Substitutions in a Nanobody Directed at L-Dopachrome Isomerase

The target is L-dopachrome isomerase from Unionidae, possibly a single domain of it: MTLTHVTVVLRTNVPPESIQKEFLSKMTTFISNLFGAETGNVVVELHTNIQMMRAGSTSPMINMNVHHNSDKVGTAKVELAGSIAQFLSREISMPFDRTQVLFFDTRKCS

The starting binder is a nanobody, numbered sequentially along its chain: QVQLAETGGGLVQPGGARTLSCAASESVESMLNLGWYRQAPGKPRELVAEIYKRGVKFYGDSLKGRFTISRDNAANTVNLQMNNLAPEDTALYYCNAFTYKGGRFYLYWGQGTQVTVSS

Folding the sequences together gives this model.
Amino acid sequence: MTLTHVTVVLRTNVPPESIQKEFLSKMTTFISNLFGAETGNVVVELHTNIQMMRAGSTSPMINMNVHHNSDKVGTAKVELAGSIAQFLSREISMPFDRTQVLFFDTRKCS
Amino acid sequence: QVQLAETGGGLVQPGGARTLSCAASESVESMLNLGWYRQAPGKPRELVAEIYKRGVKFYGDSLKGRFTISRDNAANTVNLQMNNLAPEDTALYYCNAFTYKGGRFYLYWGQGTQVTVSS
Repeated sequence: MTLTHVTVVLRTNVPPESIQKEFLSKMTTFISNLFGAETGNVVVELHTNIQMMRAGSTSPMINMNVHHNSDKVGTAKVELAGSIAQFLSREISMPFDRTQVLFFDTRKCS
Repeated sequence: QVQLAETGGGLVQPGGARTLSCAASESVESMLNLGWYRQAPGKPRELVAEIYKRGVKFYGDSLKGRFTISRDNAANTVNLQMNNLAPEDTALYYCNAFTYKGGRFYLYWGQGTQVTVSS
């Protein structure tokens, strides 16, 4: 059985002051539990103050890329993206409709 | 439209226990997330506990170990077991449900149930 590894890269236009200092560790724990990955196999990369626009608006938004080797993602993308969107809404007040989550299977990169 | 109804609130003595229940008008098994939040007078609403569709649970920072969330698919409820209650747990407790329908996410809230610890 191959151990699950997940790297998440978050890009947002909100300033770092809007994000609590515990966010990286909370996100790590959240992703670890959501994917069944040990925390040592989770990477969280956060980029703030990015110039971004969606649908003609610079209101708060976030794009999140999830790189994974998990068989559980294929049929569960909506459930996983929704779970992540709710976490971000709760933790950093990110609106659901301004959150984009994309999944990339690292075993199928070609 | 998902309708949520909380029950089980009331007056409890310090150190006591209480179970809150939230009945849903649609299948709790189909929800992406179900949660319990609370709001004390003059304070912002805060997460108490949540359970995701895949069974993963999260608890508020200061509540871990005393409170347990569970989903009962047969009863179609999400429940919150609260142990060792203290006056600071006095609050209006809300259930919520997070869903996906027609390409959109929705968040529904119940009306809340009051838990009051001691007099």

All structures and binding outcomes here are computed rather than measured.

1. The first candidate changes Lys53 to Ile and Phe58 to Trp, both in the binder's CDR2. When the pair is modeled, the complex is essentially unaffected. Ile53 rests against target Glu79, as the lysine does. Trp58 keeps target Phe30 and trades target Asn33 for Thr29 and Phe87, while hydrogen bonds appear from binder Asn33 to target Ser83 and from binder Glu50 to target Gln86. These changes bring no net gain, so the starting design remains the template, the best design so far.

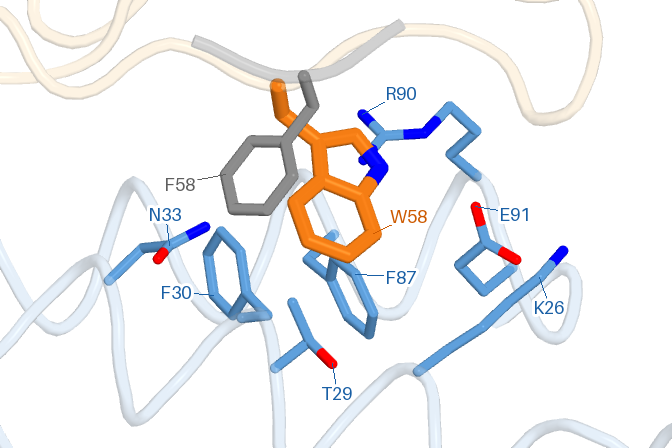
Phe58 to Trp near target Thr29, Phe30, Asn33 and Phe87, with the old side chain gray, the new one orange and target residues blue. Each close-up shows one of several predicted models, with close polar atoms joined by dashes; some don't hold up in repeat predictions, and the text doesn't count them.

2. If Tyr52 to Trp in CDR2 and Phe98 to Tyr in CDR3 were made together, binding would probably be severely compromised. In the template, Tyr52 lies against target Phe30 and Ser83, and Phe98 against target Gly82, Gln86 and Phe96. The candidate has no reliable predicted placement on the target. Both substitutions add bulk and may crowd the interface, but neither can be singled out, and both are dropped.

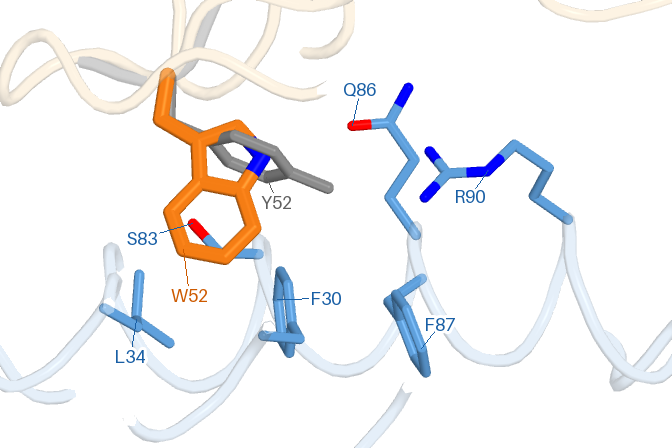
Tyr52 to Trp, laid onto the template's pose, near target Phe30, Ser83, Gln86 and Arg90.

3. Phe98 to Ile, within the binder's CDR3, is predicted to disfavor binding strongly. Again the model cannot place the binder with confidence. Isoleucine is hydrophobic, but it is branched and lacks a flat face to lay over target Gly82, Gln86 and Phe96. Shape therefore seems to matter here, and Phe98 stays.

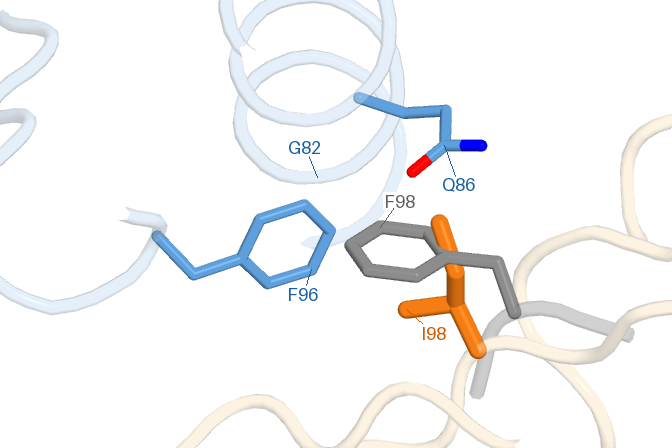
Phe98 to Ile beside target Gly82, Gln86 and Phe96.

4. Per the model, Lys53 to Arg probably leaves recognition of the target intact. Both side chains are long and positively charged, and both lie against target Glu79 without a salt bridge. The exchange seems to offer nothing new, and the template is unchanged.

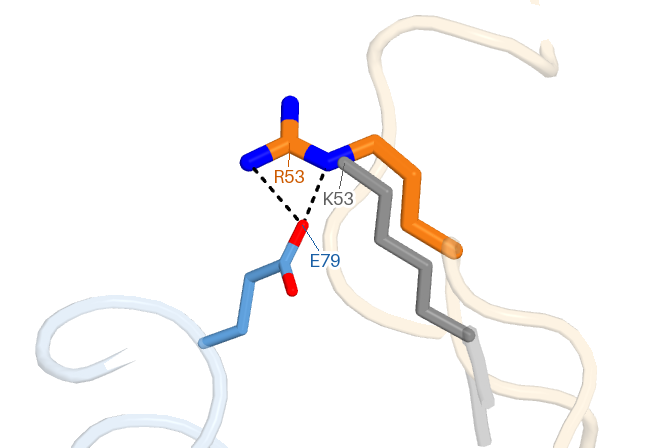
Lys53 to Arg beside target Glu79.

5. The candidate with Asn33 to Thr, in the binder's CDR1, has a predicted affinity similar to the template's. Asparagine both packs against target Gln86 and hydrogen-bonds to it, whereas threonine keeps only the bond. Either small polar residue appears to serve, and the substitution is not adopted.

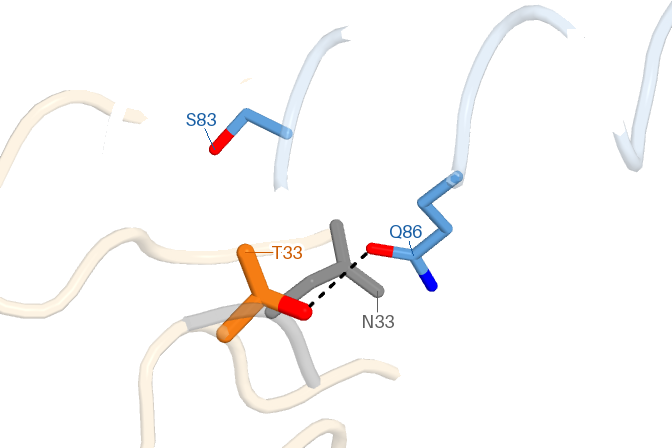
Binder Asn33 to Thr near target Ser83 and Gln86.

6. Binder Asn33 to Val, combined with Lys53 to Ile, appears in the calculations to boost binding. Val33 gives up the hydrogen bond to target Gln86 but still packs against it, and Ile53 takes over the contact with target Glu79. Nonpolar side chains cost less to remove from water, which may explain the gain, though neither substitution is tested alone. Both enter the template.

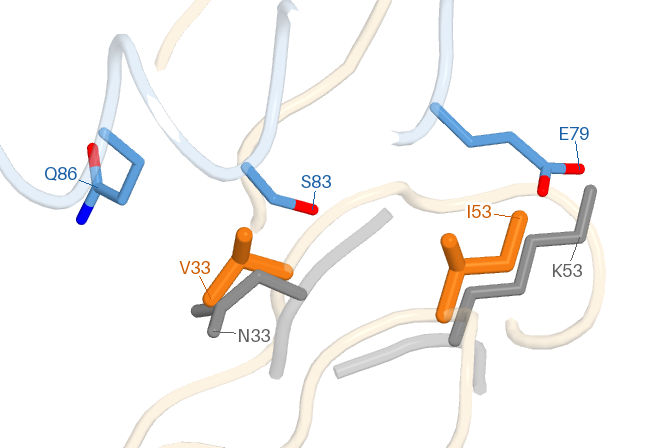
Binder Asn33 to Val and Lys53 to Ile near target Glu79, Ser83 and Gln86.

7. When Arg54 to Phe in CDR2 is modeled, the complex is stabilized. Arg54 forms a salt bridge with target Glu79 in the starting design, but in the present template it only grazes Lys72, Ala76, Glu79 and Leu80. Phenylalanine packs against all of these and target Leu34, suggesting that the leucines and the aliphatic parts of the charged residues suit a ring. Elsewhere, binder Phe58 gains target Phe87, and binder Leu107 loses target Phe96. Phe54 is carried forward.

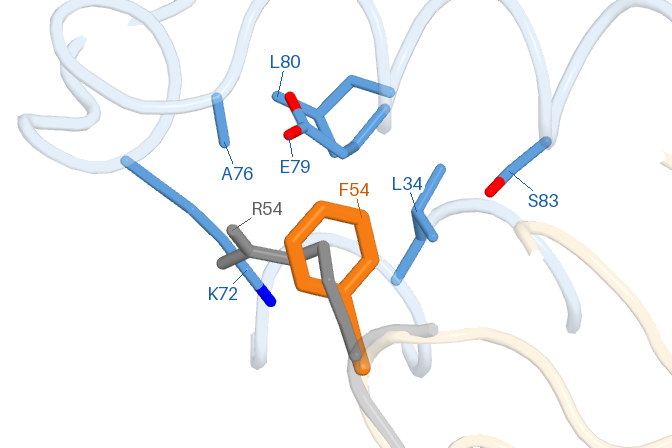
Arg54 to Phe among target Leu34, Lys72, Ala76, Glu79 and Leu80.

8. If Phe58 to Trp were made on this template, binding would probably be greatly improved. Phe58 here touches target Phe87 and Arg90. The larger indole keeps Phe87 and, in place of Arg90, covers Lys26, Thr29 and Phe30 along a target helix. Binder Val56 also picks up target Leu34, and binder Leu107 regains target Phe96. The same substitution brings no gain in candidate 1, which lacks Val33 and Phe54, so its value seems to depend on the rest of the binder. Trp58 joins the template.

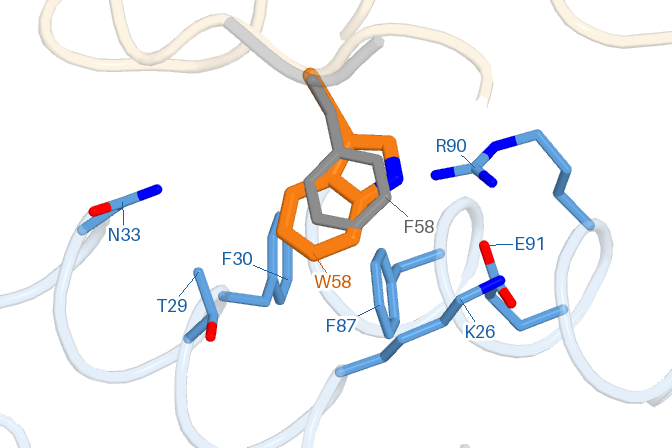
Phe58 to Trp near target Lys26, Thr29, Phe30, Phe87 and Arg90.

9. Tyr106 to Val, in CDR3, has a neutral predicted influence on binding. Either residue only brushes target Phe96, and a new contact between binder Phe105 and target Ala85 brings no evident benefit. Position 106 appears peripheral, and the tyrosine stays.

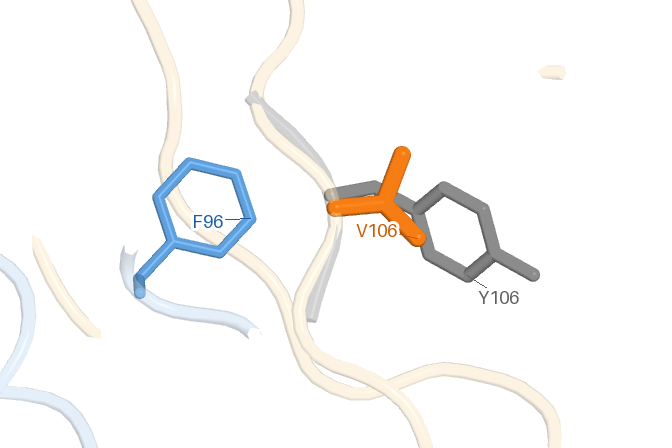
Tyr106 to Val near target Phe96.

10. Per the model, Lys57 to Leu in CDR2 with Tyr100 to Arg in CDR3 probably leaves recognition much as it is. Position 57 skims target Asn33 before and after. Arg100 lies against target Val78 as the tyrosine does, perhaps through its aliphatic stem, and binder Phe54 adds a contact with target Leu80. Neither substitution is kept.

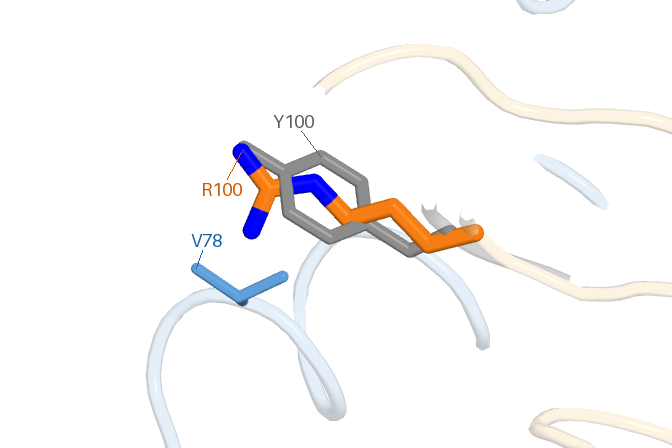
Tyr100 to Arg beside target Val78.

11. The candidate with Leu32 to Asp in CDR1 and Tyr52 to Phe in CDR2 has a far lower predicted affinity than the template. Leu32 packs against target Glu79, whereas aspartate hardly reaches Glu79 or Ser83 and may be repelled by the glutamate. Phe52 keeps target Phe30 and Ser83 and adds Phe87, but cannot make the hydrogen bond that Tyr52 now forms with target Arg90. Binder Phe105 also loses target Gly82. New contacts of binder Ile53 and Phe54 with target Leu80, and a hydrogen bond from the Ile53 backbone to Ser83, do not compensate. The pair is discarded.

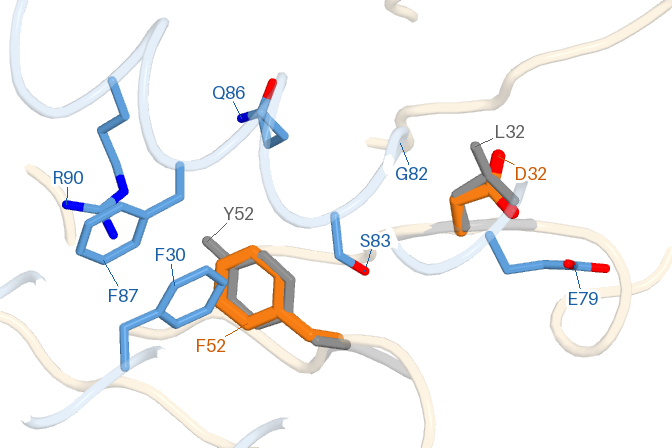
Tyr52 to Phe and Leu32 to Asp near target Phe30, Glu79, Ser83, Phe87 and Arg90.

12. Tyr52 to Phe alone appears neutral in the calculations. The ring still sits against target Phe30 and Ser83, and the hydrogen bond to Arg90 seems dispensable. This points to Asp32, alone or in combination with Phe52, as the source of the loss in candidate 11. The template keeps Tyr52.

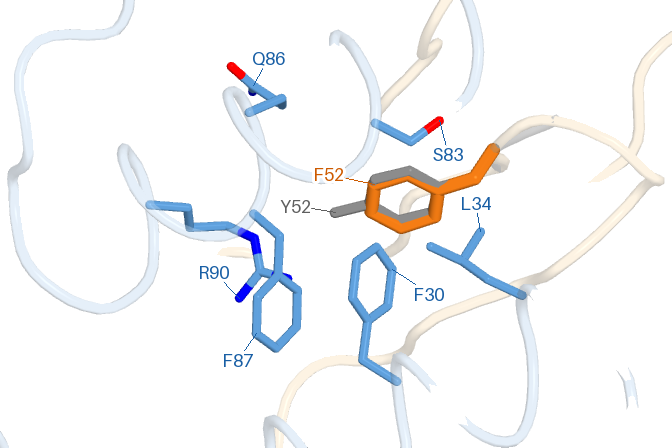
Tyr52 to Phe near target Phe30, Ser83 and Arg90.

13. When Trp58 to Tyr is modeled, the complex is destabilized. Tyrosine loses target Lys26, Thr29 and Phe30 and settles against Phe87 and Arg90, just as phenylalanine does in the template for candidate 8. A single ring is apparently too small to span this surface, and Trp58 is retained.

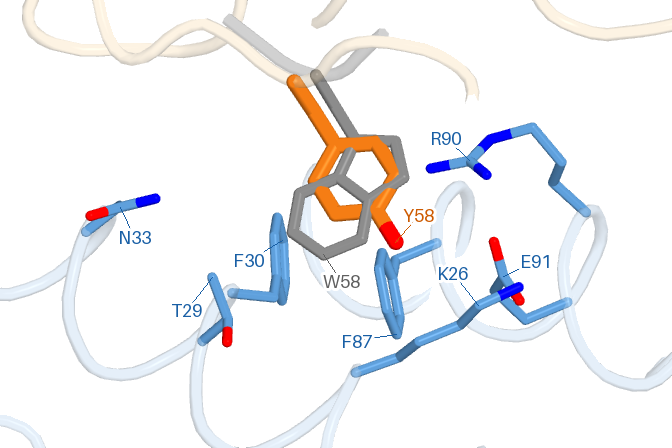
Trp58 to Tyr near target Lys26, Thr29, Phe30, Phe87 and Arg90.

14. If Tyr52 to Asp were made, binding would probably be compromised. Aspartate hydrogen-bonds to target Ser83 but gives up the packing on Phe30 and Ser83 and the bond to Arg90. Binder Tyr37 trades its contact with target Arg90 for a hydrogen bond to Gln86, and target Leu34 passes from binder Val56 to Phe54, which also gains Glu79. Since phenylalanine is tolerated at position 52, the likely causes are the missing ring and a charge placed beside a hydrophobic surface. Tyr52 stays.

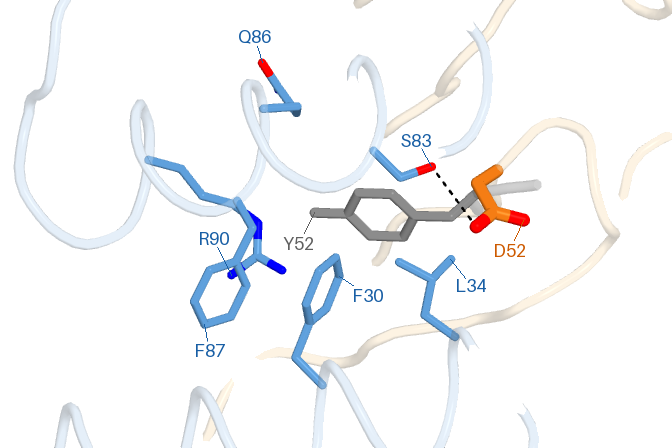
Tyr52 to Asp near target Phe30, Ser83, Gln86 and Arg90.

15. Glu29 to Ala in CDR1, together with Lys57 to Leu in CDR2, is predicted to have a neutral influence on binding. Position 29 makes no lasting contact in either form, and Leu57 loses the lysine's faint touch on target Asn33. Binder Phe54 again picks up target Leu80. Both substituted positions seem to contribute little, and the template stands.

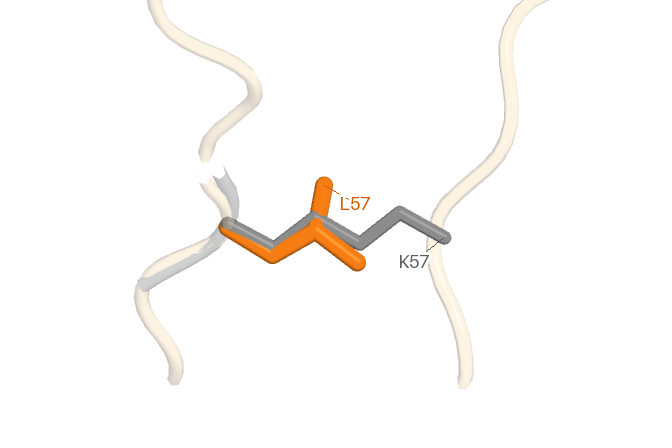
Lys57 to Leu, with no target residue close enough to be drawn.

16. Per the model, Tyr100 to Phe probably leaves recognition intact. Both rings lie against target Val78, so the hydroxyl appears unnecessary. The substitution is not adopted.

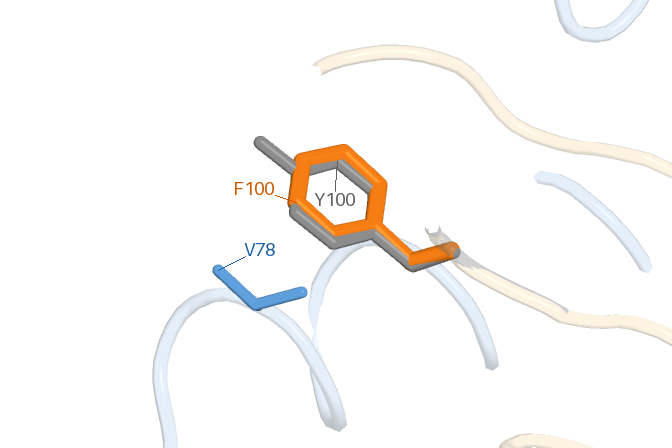
Tyr100 to Phe beside target Val78.

The best design overall is candidate 8, which carries Asn33 to Val, Lys53 to Ile, Arg54 to Phe and Phe58 to Trp. Its interface is modeled with confidence, and it is predicted to bind far better than the starting design.

Its sequence is: QVQLAETGGGLVQPGGARTLSCAASESVESMLVLGWYRQAPGKPRELVAEIYIFGVKWYGDSLKGRFTISRDNAANTVNLQMNNLAPEDTALYYCNAFTYKGGRFYLYWGQGTQVTVSS

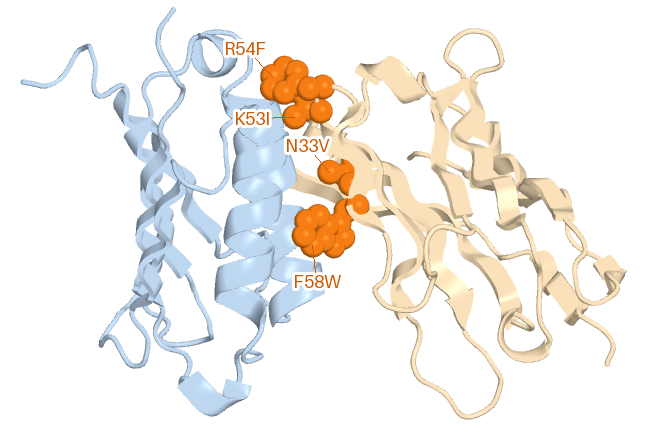
The final complex, with the target pale blue, the binder pale orange and the side chains that differ from the start as orange spheres.

Against this mostly helical site, the predictions favor well-fitted aromatic side chains. Binder position 58 is best served by tryptophan, spanning target Lys26, Thr29, Phe30 and Phe87, once Val33, Ile53 and Phe54 are present. Position 52 favors tyrosine or phenylalanine against target Phe30 and Ser83, and position 98 favors phenylalanine over target Gly82, Gln86 and Phe96. At position 54, phenylalanine near target Lys72 is preferred to arginine, although its other contacts vary between models.

Aliphatic residues suit the surface around target Glu79 and Gln86, with Leu32 retained and Val33 and Ile53 favored as a pair. Salt bridges from binder Glu50 to target Arg90 and from binder Asp61 to target Lys26 persist, but their importance is untested. Binder positions 29, 57, 100 and 106 tolerate the substitutions tried. The predictions argue against aspartate at 52 and probably at 32, isoleucine at 98, a smaller ring at 58, and enlarging 52 and 98 together.